The target is a carrier domain-containing protein from Streptomyces.

Target sequence: MSETAQNTEDLVLEQFRTYSGNGGMTATDDFFTAGGDSFTAVHASTAISALTGLDLAPSLLFAHRTARALAARIDDALPPGGTTEGTG

Starting binder sequence: SNYVPENYLYVVGIKFKKDGKLYIALGVFYPKKPYASILILEPGNKIAKVYELPPGSVKTVEDALKEAKKYVKEFAGEDVEIIEIKKSAKKVN

The two are predicted to dock like this:
Amino acid sequence: MSETAQNTEDLVLEQFRTYSGNGGMTATDDFFTAGGDSFTAVHASTAISALTGLDLAPSLLFAHRTARALAARIDDALPPGGTTEGTG
Amino acid sequence: SNYVPENYLYVVGIKFKKDGKLYIALGVFYPKKPYASILILEPGNKIAKVYELPPGSVKTVEDALKEAKKYVKEFAGEDVEIIEIKKSAKKVN
């Protein structure tokens, strides 16, 4: 509860910033406009999958290109309270 | 193994031209799943087509590139103009 990144959006935005190389991008900035490309999108998607424990297809990032949009899509897939699973 | 090792992500990218447009074929081979797929991206990073490969069909970046080239030719024809190829293999947790 009191951990720094408590919601999915902050987690996704951190990865978007890392993989786009744009530490100043916001949750509503398009990953590809912010400096990302198709390669870095795959790496970001993989990192997000590992951190959430969810089996996220990389195509989701291409369809939900802002941290806010992707986080909303991820939250729709999670039960209340959020869970990471080590199984695939 | 019959699967890509769980601690590696393999990505290959092939830039090619079809009908005057630049496309990217992006081969993605996940570390924790024996999935393999080729995403064909049109301009603007929009998905035009997805090809799913049998689990365990790719063991190396070299195999990934060969599969990606095969599906580029299936999508755009044997005479496709390939412009650029990028590859990566990254160890992941």

All structures and binding effects here are computed predictions, not measurements.

Problem: The starting binder is the first reference. Its strand residue Leu39 packs against target Ser59 and Phe62, while loop residue Lys33 has no steady contact. Before I order K33Q with L39R, does the pair hurt binding?

Solution: Yes, predicted binding suffers greatly, and the mutant has no reliable pose. A charged arginine probably suits the Phe62 surface poorly, though neither replacement is tested alone.

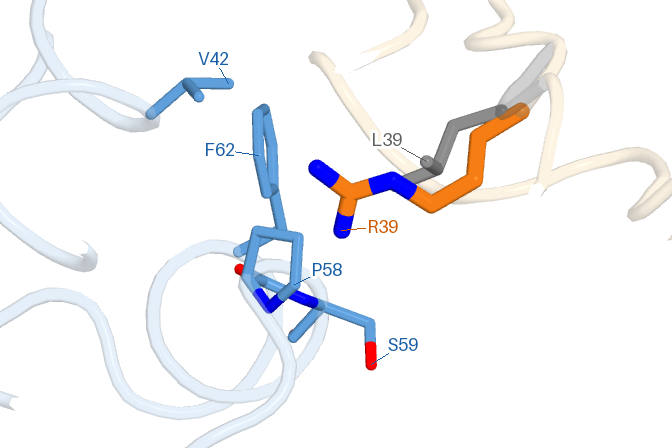
L39R, overlaid on the reference pose near target Ser59 and Phe62, with the old side chain gray, the new one orange and target residues blue. Here and below, any dashes link polar atoms that lie close in one sampled model; the description keeps to bonds found in a majority of the models.

Problem: Binder strand residues Leu41 and Asn45 both touch target Phe62; Asn45 also meets Phe32 and hydrogen-bonds through its backbone to Arg65. What is the binding outcome of L41T with N45I?

Solution: A large predicted reduction, with no dependable placement on the target. The smaller, polar threonine may cover Phe62 poorly, or isoleucine's early branch may fit badly.

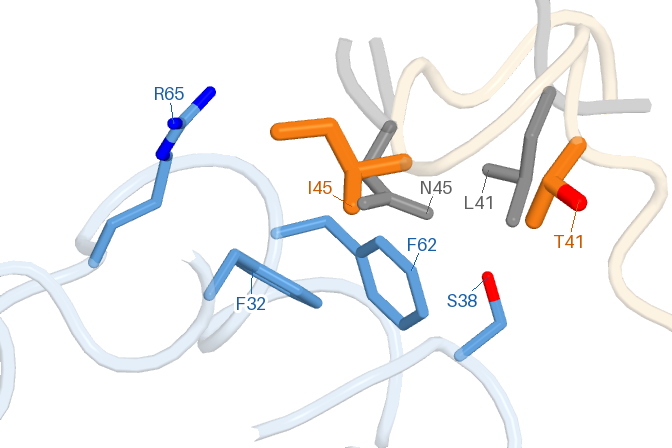
N45I and L41T beside target Phe32, Phe62 and Arg65.

Problem: Binder strand residue Val28 rests on target Val42 and Pro58, and the backbone of loop residue Gly44 bonds to target Arg65. Is V28L with G44Y worth synthesizing for tighter binding?

Solution: No, it is predicted to bind worse. Both positions keep their contacts, but binder Leu26 loses target Val42, suggesting that the longer leucine crowds its neighbours.

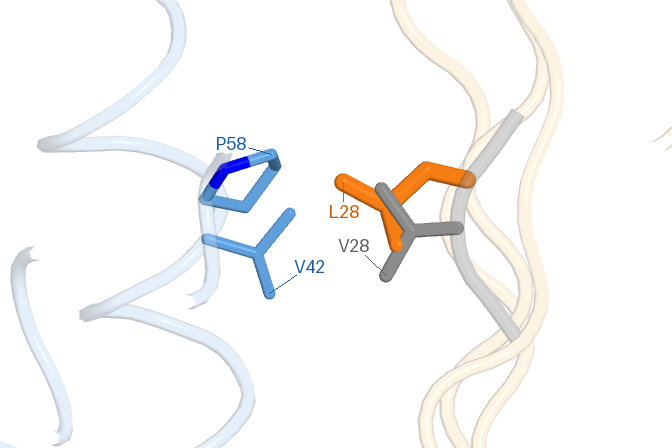
V28L beside target Val42 and Pro58.

Problem: On the binder's strands, Gly13 grazes target Phe39 and Lys90 lies against target His43. What is the net effect of G13R with K90E?

Solution: Essentially none is predicted, so the reference stays. Arg13 forms a salt bridge with target Asp37 and Glu90 hydrogen-bonds to His43, but binder Leu26 loses Phe39. The polar gains may be offset by lost packing.

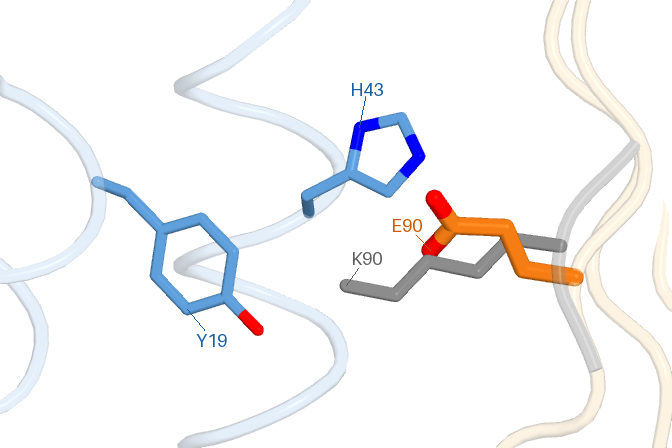
K90E with target Tyr19 and His43.

Problem: Binder strand residue Val11 packs on target Phe39 and Val42, and Asn45 on target Phe32 and Phe62. Does V11I with N45L favour or disfavour binding?

Solution: It favours predicted binding, and this mutant becomes the reference. Ile11 additionally reaches target His43. Leu45 retains both phenylalanines and the backbone bond to target Arg65, and probably suits the aromatic rings better than a polar amide does. Either replacement could be responsible.

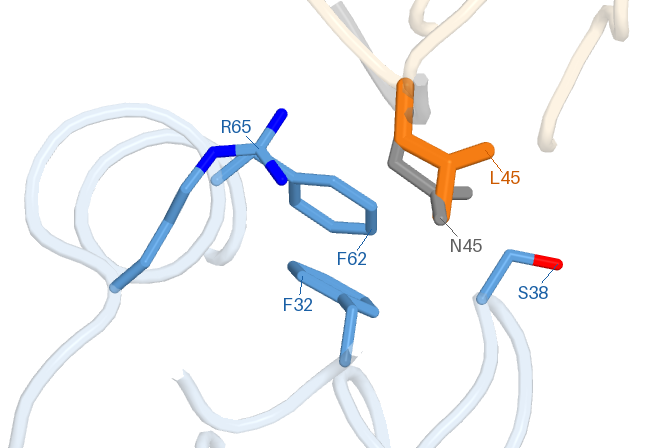
N45L beside target Phe32, Phe62 and Arg65.

Problem: Binder Val28 contacts target Val42 and Pro58, and strand residue Ser88 contacts target Phe39. Before I order V28L with S88T, does the pair hurt binding?

Solution: Yes, predicted binding falls sharply. Both replacements keep their partners, but binder Tyr30 stops packing on target Thr46. Both mutants carrying Leu28 disturb a neighbour, which suggests limited room there, although Thr88 may contribute.

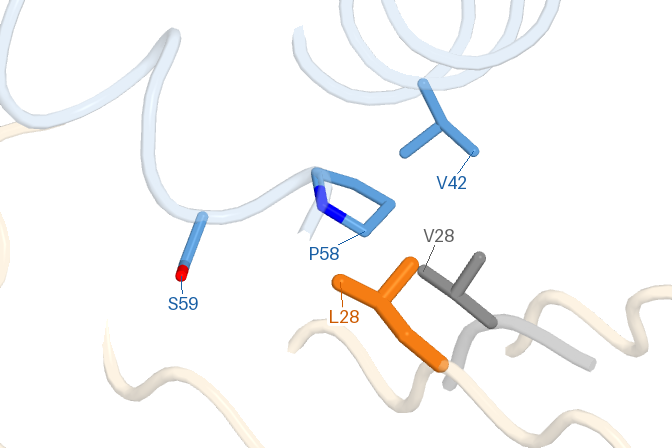
V28L beside target Val42, Pro58 and Ser59.

Problem: Binder Lys33 now brushes target Asp55, while Leu39 covers target Ser59 and Phe62. What is the binding outcome of K33L with L39V?

Solution: A large predicted reduction. Leu33 finds no steady partner, and Val39 only skims Ser59, apparently too short to reach Phe62. Binder Leu9 gains target His43, but binder Tyr30 loses its hydrogen bond to target Thr46.

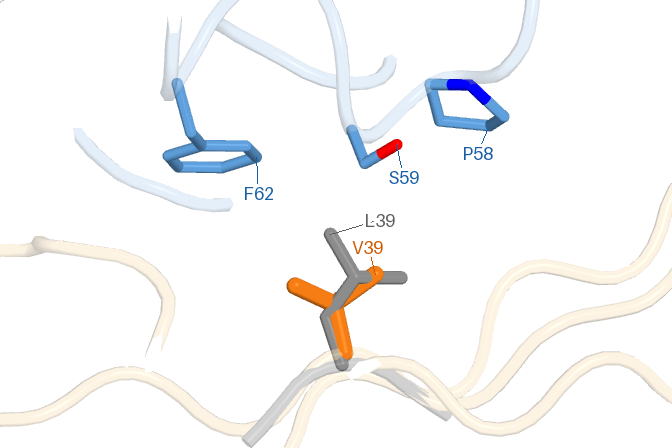
L39V beside target Pro58, Ser59 and Phe62.

Problem: Binder strand residue Ile47 sits on target Ser59 and Phe62, and Lys90 on target His43. Is I47Y with K90L worth synthesizing?

Solution: No, it is expected to bind far worse, and no convincing pose emerges. Tyrosine may be too bulky beside Phe62, or leucine may suit position 90 less well than a charged side chain.

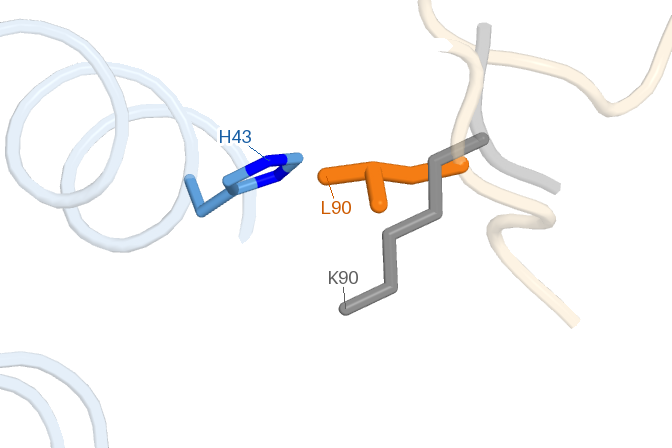
K90L, overlaid on the reference pose beside target His43.

Problem: Binder Leu45 touches target Phe32 and Phe62 and bonds through its backbone to Arg65; Lys70, in the binder's helix, has no steady contact. What is the net effect of L45G with K70E?

Solution: A large predicted loss, leaving the pose uncertain. Glycine removes the side chain that covers the aromatic rings and may loosen the backbone, though the charge reversal could also matter.

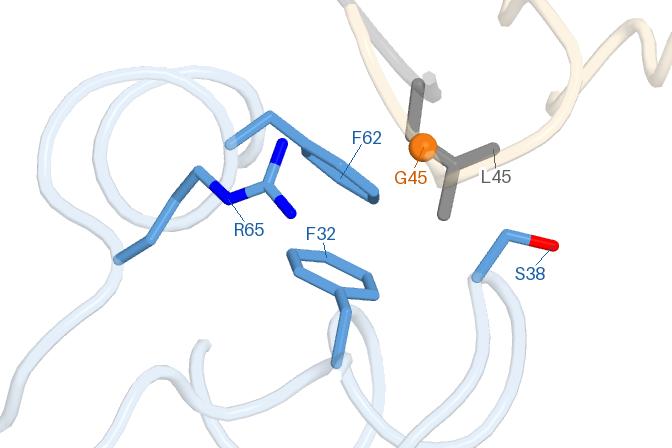
L45G beside target Phe32, Phe62 and Arg65.

Problem: Binder Gly13 and Lys33 make only glancing contact with target Phe39 and Asp55, respectively. Does G13V with K33L favour or disfavour binding?

Solution: It strongly disfavours predicted binding, and no trustworthy pose remains. Leu33 gives up a positive charge near Asp55, and branched Val13 may fit poorly, but such faint original contacts cannot establish the cause.

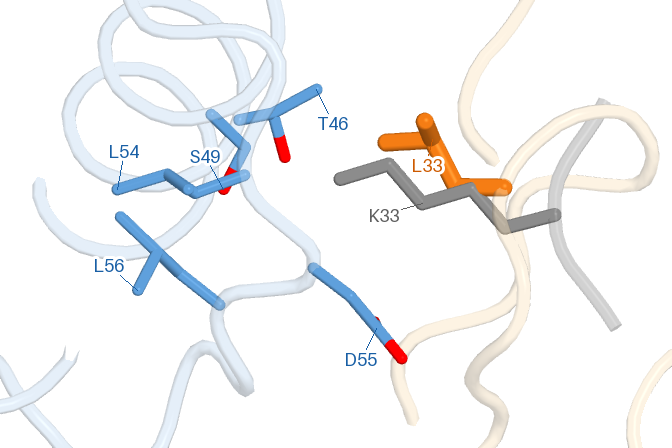
K33L near target Ser49, Asp55 and Leu56.

Problem: Binder Lys33 brushes target Asp55, and Ser88 touches target Phe39. Before I order K33R with S88E, does the pair hurt binding?

Solution: No, it is predicted to help, and this mutant becomes the reference. Arg33 forms a salt bridge with Asp55 and hydrogen-bonds to target Ser49 and the backbone of target Leu56. Glu88 keeps Phe39 and adds a hydrogen bond to target His43. Arginine's broad charged tip and glutamate's reach plausibly both contribute.

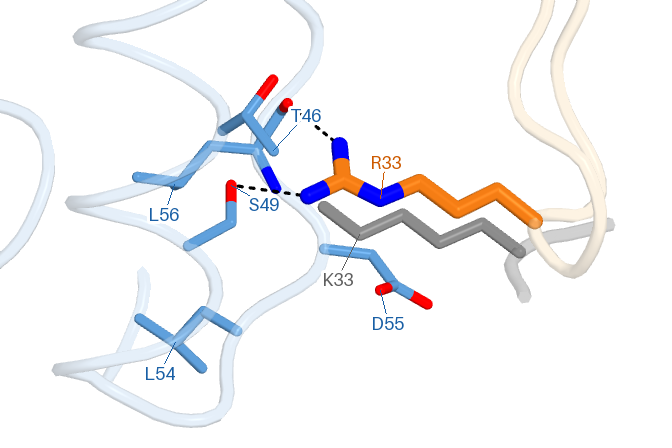
K33R near target Ser49, Asp55 and Leu56.

Problem: Binder loop residues Pro31 and Val92 have no steady target contact. What is the binding outcome of P31L with V92I?

Solution: A predicted improvement, and both replacements join the reference. The longer Ile92 reaches target Thr46. Leu31 still lacks a partner, but binder Pro34 now packs on target Asp55, perhaps because removing Pro31 lets the loop resettle.

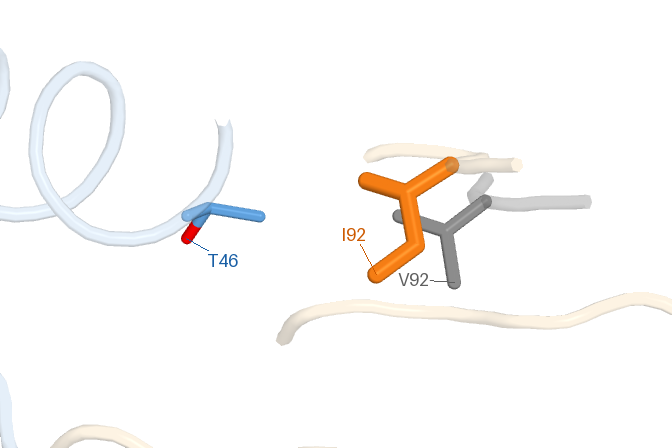
V92I beside target Thr46.

Problem: Binder strand residue Leu9 packs on target Val42, and Leu39 on target Ser59 and Phe62. Is L9G with L39Y worth synthesizing?

Solution: No, it is expected to bind far worse. Gly9 loses its contact, and Tyr39 keeps Ser59 but trades Phe62 for target Pro58. Binder Ile11, Tyr30 and Pro34 also lose packing on target His43, Thr46 and Asp55, respectively. A cavity at one position and extra bulk at the other probably shift the fit.

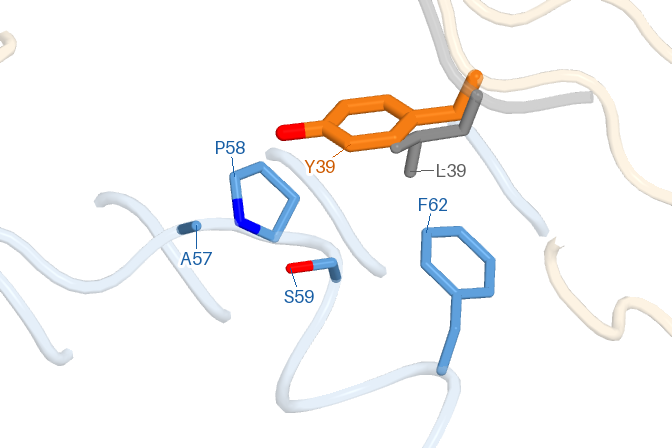
L39Y beside target Pro58, Ser59 and Phe62.

Problem: Binder strand residues Ile24 and Ala36 make no lasting target contact. What is the net effect of I24L with A36S?

Solution: Predicted binding is about the same, and neither replacement is kept. Leu24 just grazes target Ser38, Ser36 remains unengaged, and binder Arg33 adds a hydrogen bond to the backbone of target Leu54. These positions seem too peripheral to matter much.

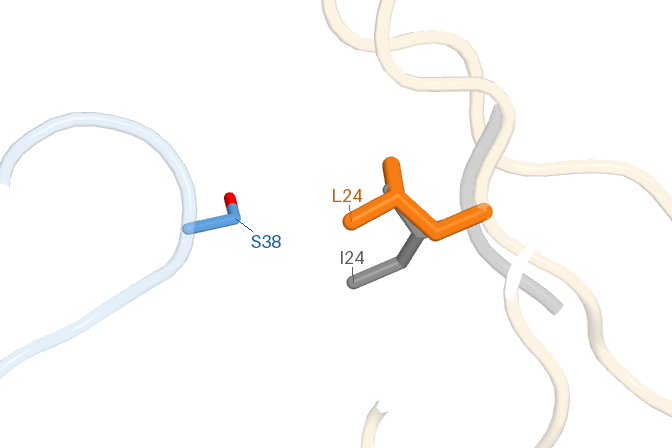
I24L beside target Ser38.

Problem: Binder Ile11 contacts target Phe39, Val42 and His43. Strand residue Tyr30 packs on target Thr46 and Pro58 and hydrogen-bonds to Thr46. Does I11M with Y30S favour or disfavour binding?

Solution: It disfavours predicted binding. Met11 keeps the same partners, whereas Ser30 holds none, and binder Tyr35 loses target Ala57. Removing the tyrosine's ring and far-reaching hydroxyl is the likelier cause.

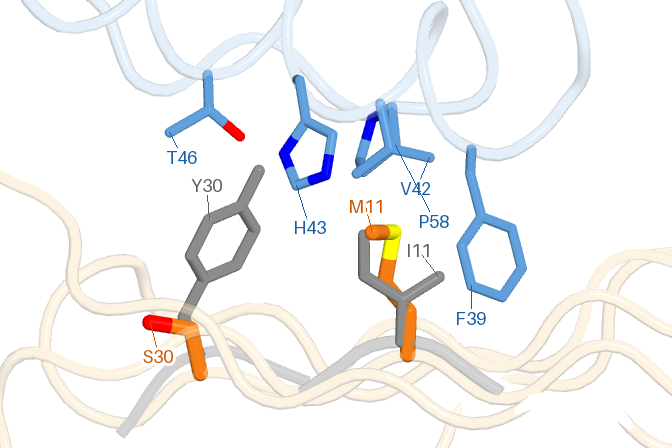
I11M and Y30S near target Phe39, Val42, His43, Thr46 and Pro58.

Problem: Binder Ile11 spans target Phe39, Val42 and His43, while Gly13 skims Phe39. Before I order I11V with G13M, does the pair hurt binding?

Solution: Yes, predicted binding suffers greatly. Val11 no longer reaches His43, and Met13 packs on Phe39 while binder Leu26 loses it. Arg13 came with the same Leu26 loss in a neutral mutant, so that alone probably does not explain the drop.

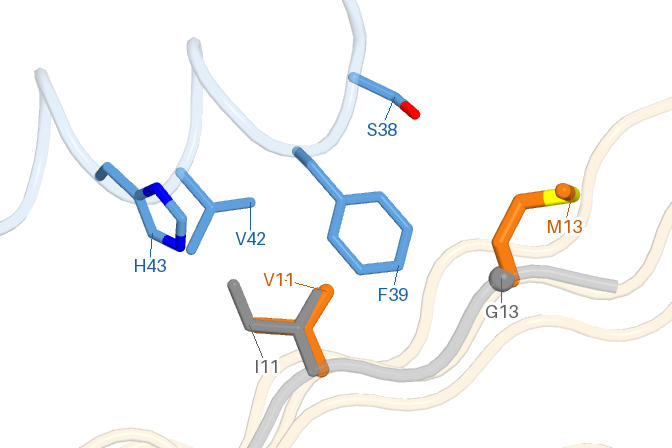
I11V and G13M near target Phe39, Val42 and His43.

The best design carries V11I, P31L, K33R, N45L, S88E and V92I. It has a confidently modelled interface and is predicted to bind far better than the start.

Final binder sequence: SNYVPENYLYIVGIKFKKDGKLYIALGVFYLKRPYASILILEPGLKIAKVYELPPGSVKTVEDALKEAKKYVKEFAGEDVEIIEIKKEAKKIN

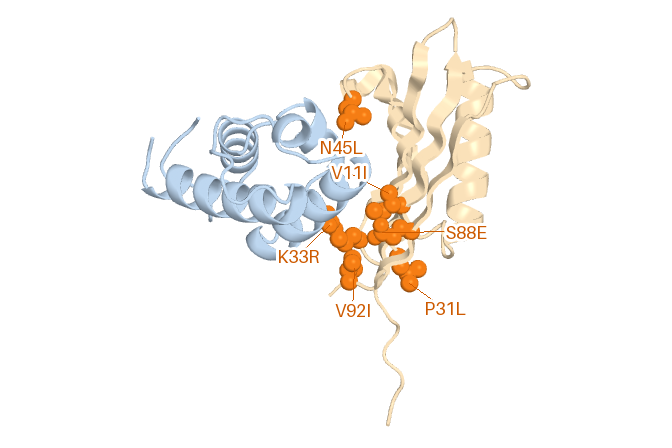
The final complex, with the target pale blue, the binder pale orange and side chains that differ from the start shown as orange spheres.

The predictions favour a binder whose strands lay medium-sized hydrophobic side chains across two target patches. Binder Leu9, Ile11, Leu26 and Val28 cover the patch around target Phe39 and Val42. Binder Leu39, Leu41, Leu45 and Ile47 cover the one formed by target Phe32, Ser59 and Phe62, with backbone bonds from positions 44 and 45 to target Arg65.

Around these patches, the models favour long side chains: binder Tyr30 at target Thr46 and Pro58, Arg33 at target Ser49 and Asp55, Glu88 at target His43, and Ile92 at target Thr46.

Because replacements come in pairs, individual effects remain inferences. The predictions argue against shrinking binder positions 9, 30, 41 or 45, enlarging 28 or 47, putting leucine at 33 or 90, or putting valine or methionine at 13. They also favour keeping Leu39, since mutants with a smaller, aromatic or charged side chain there all fare far worse.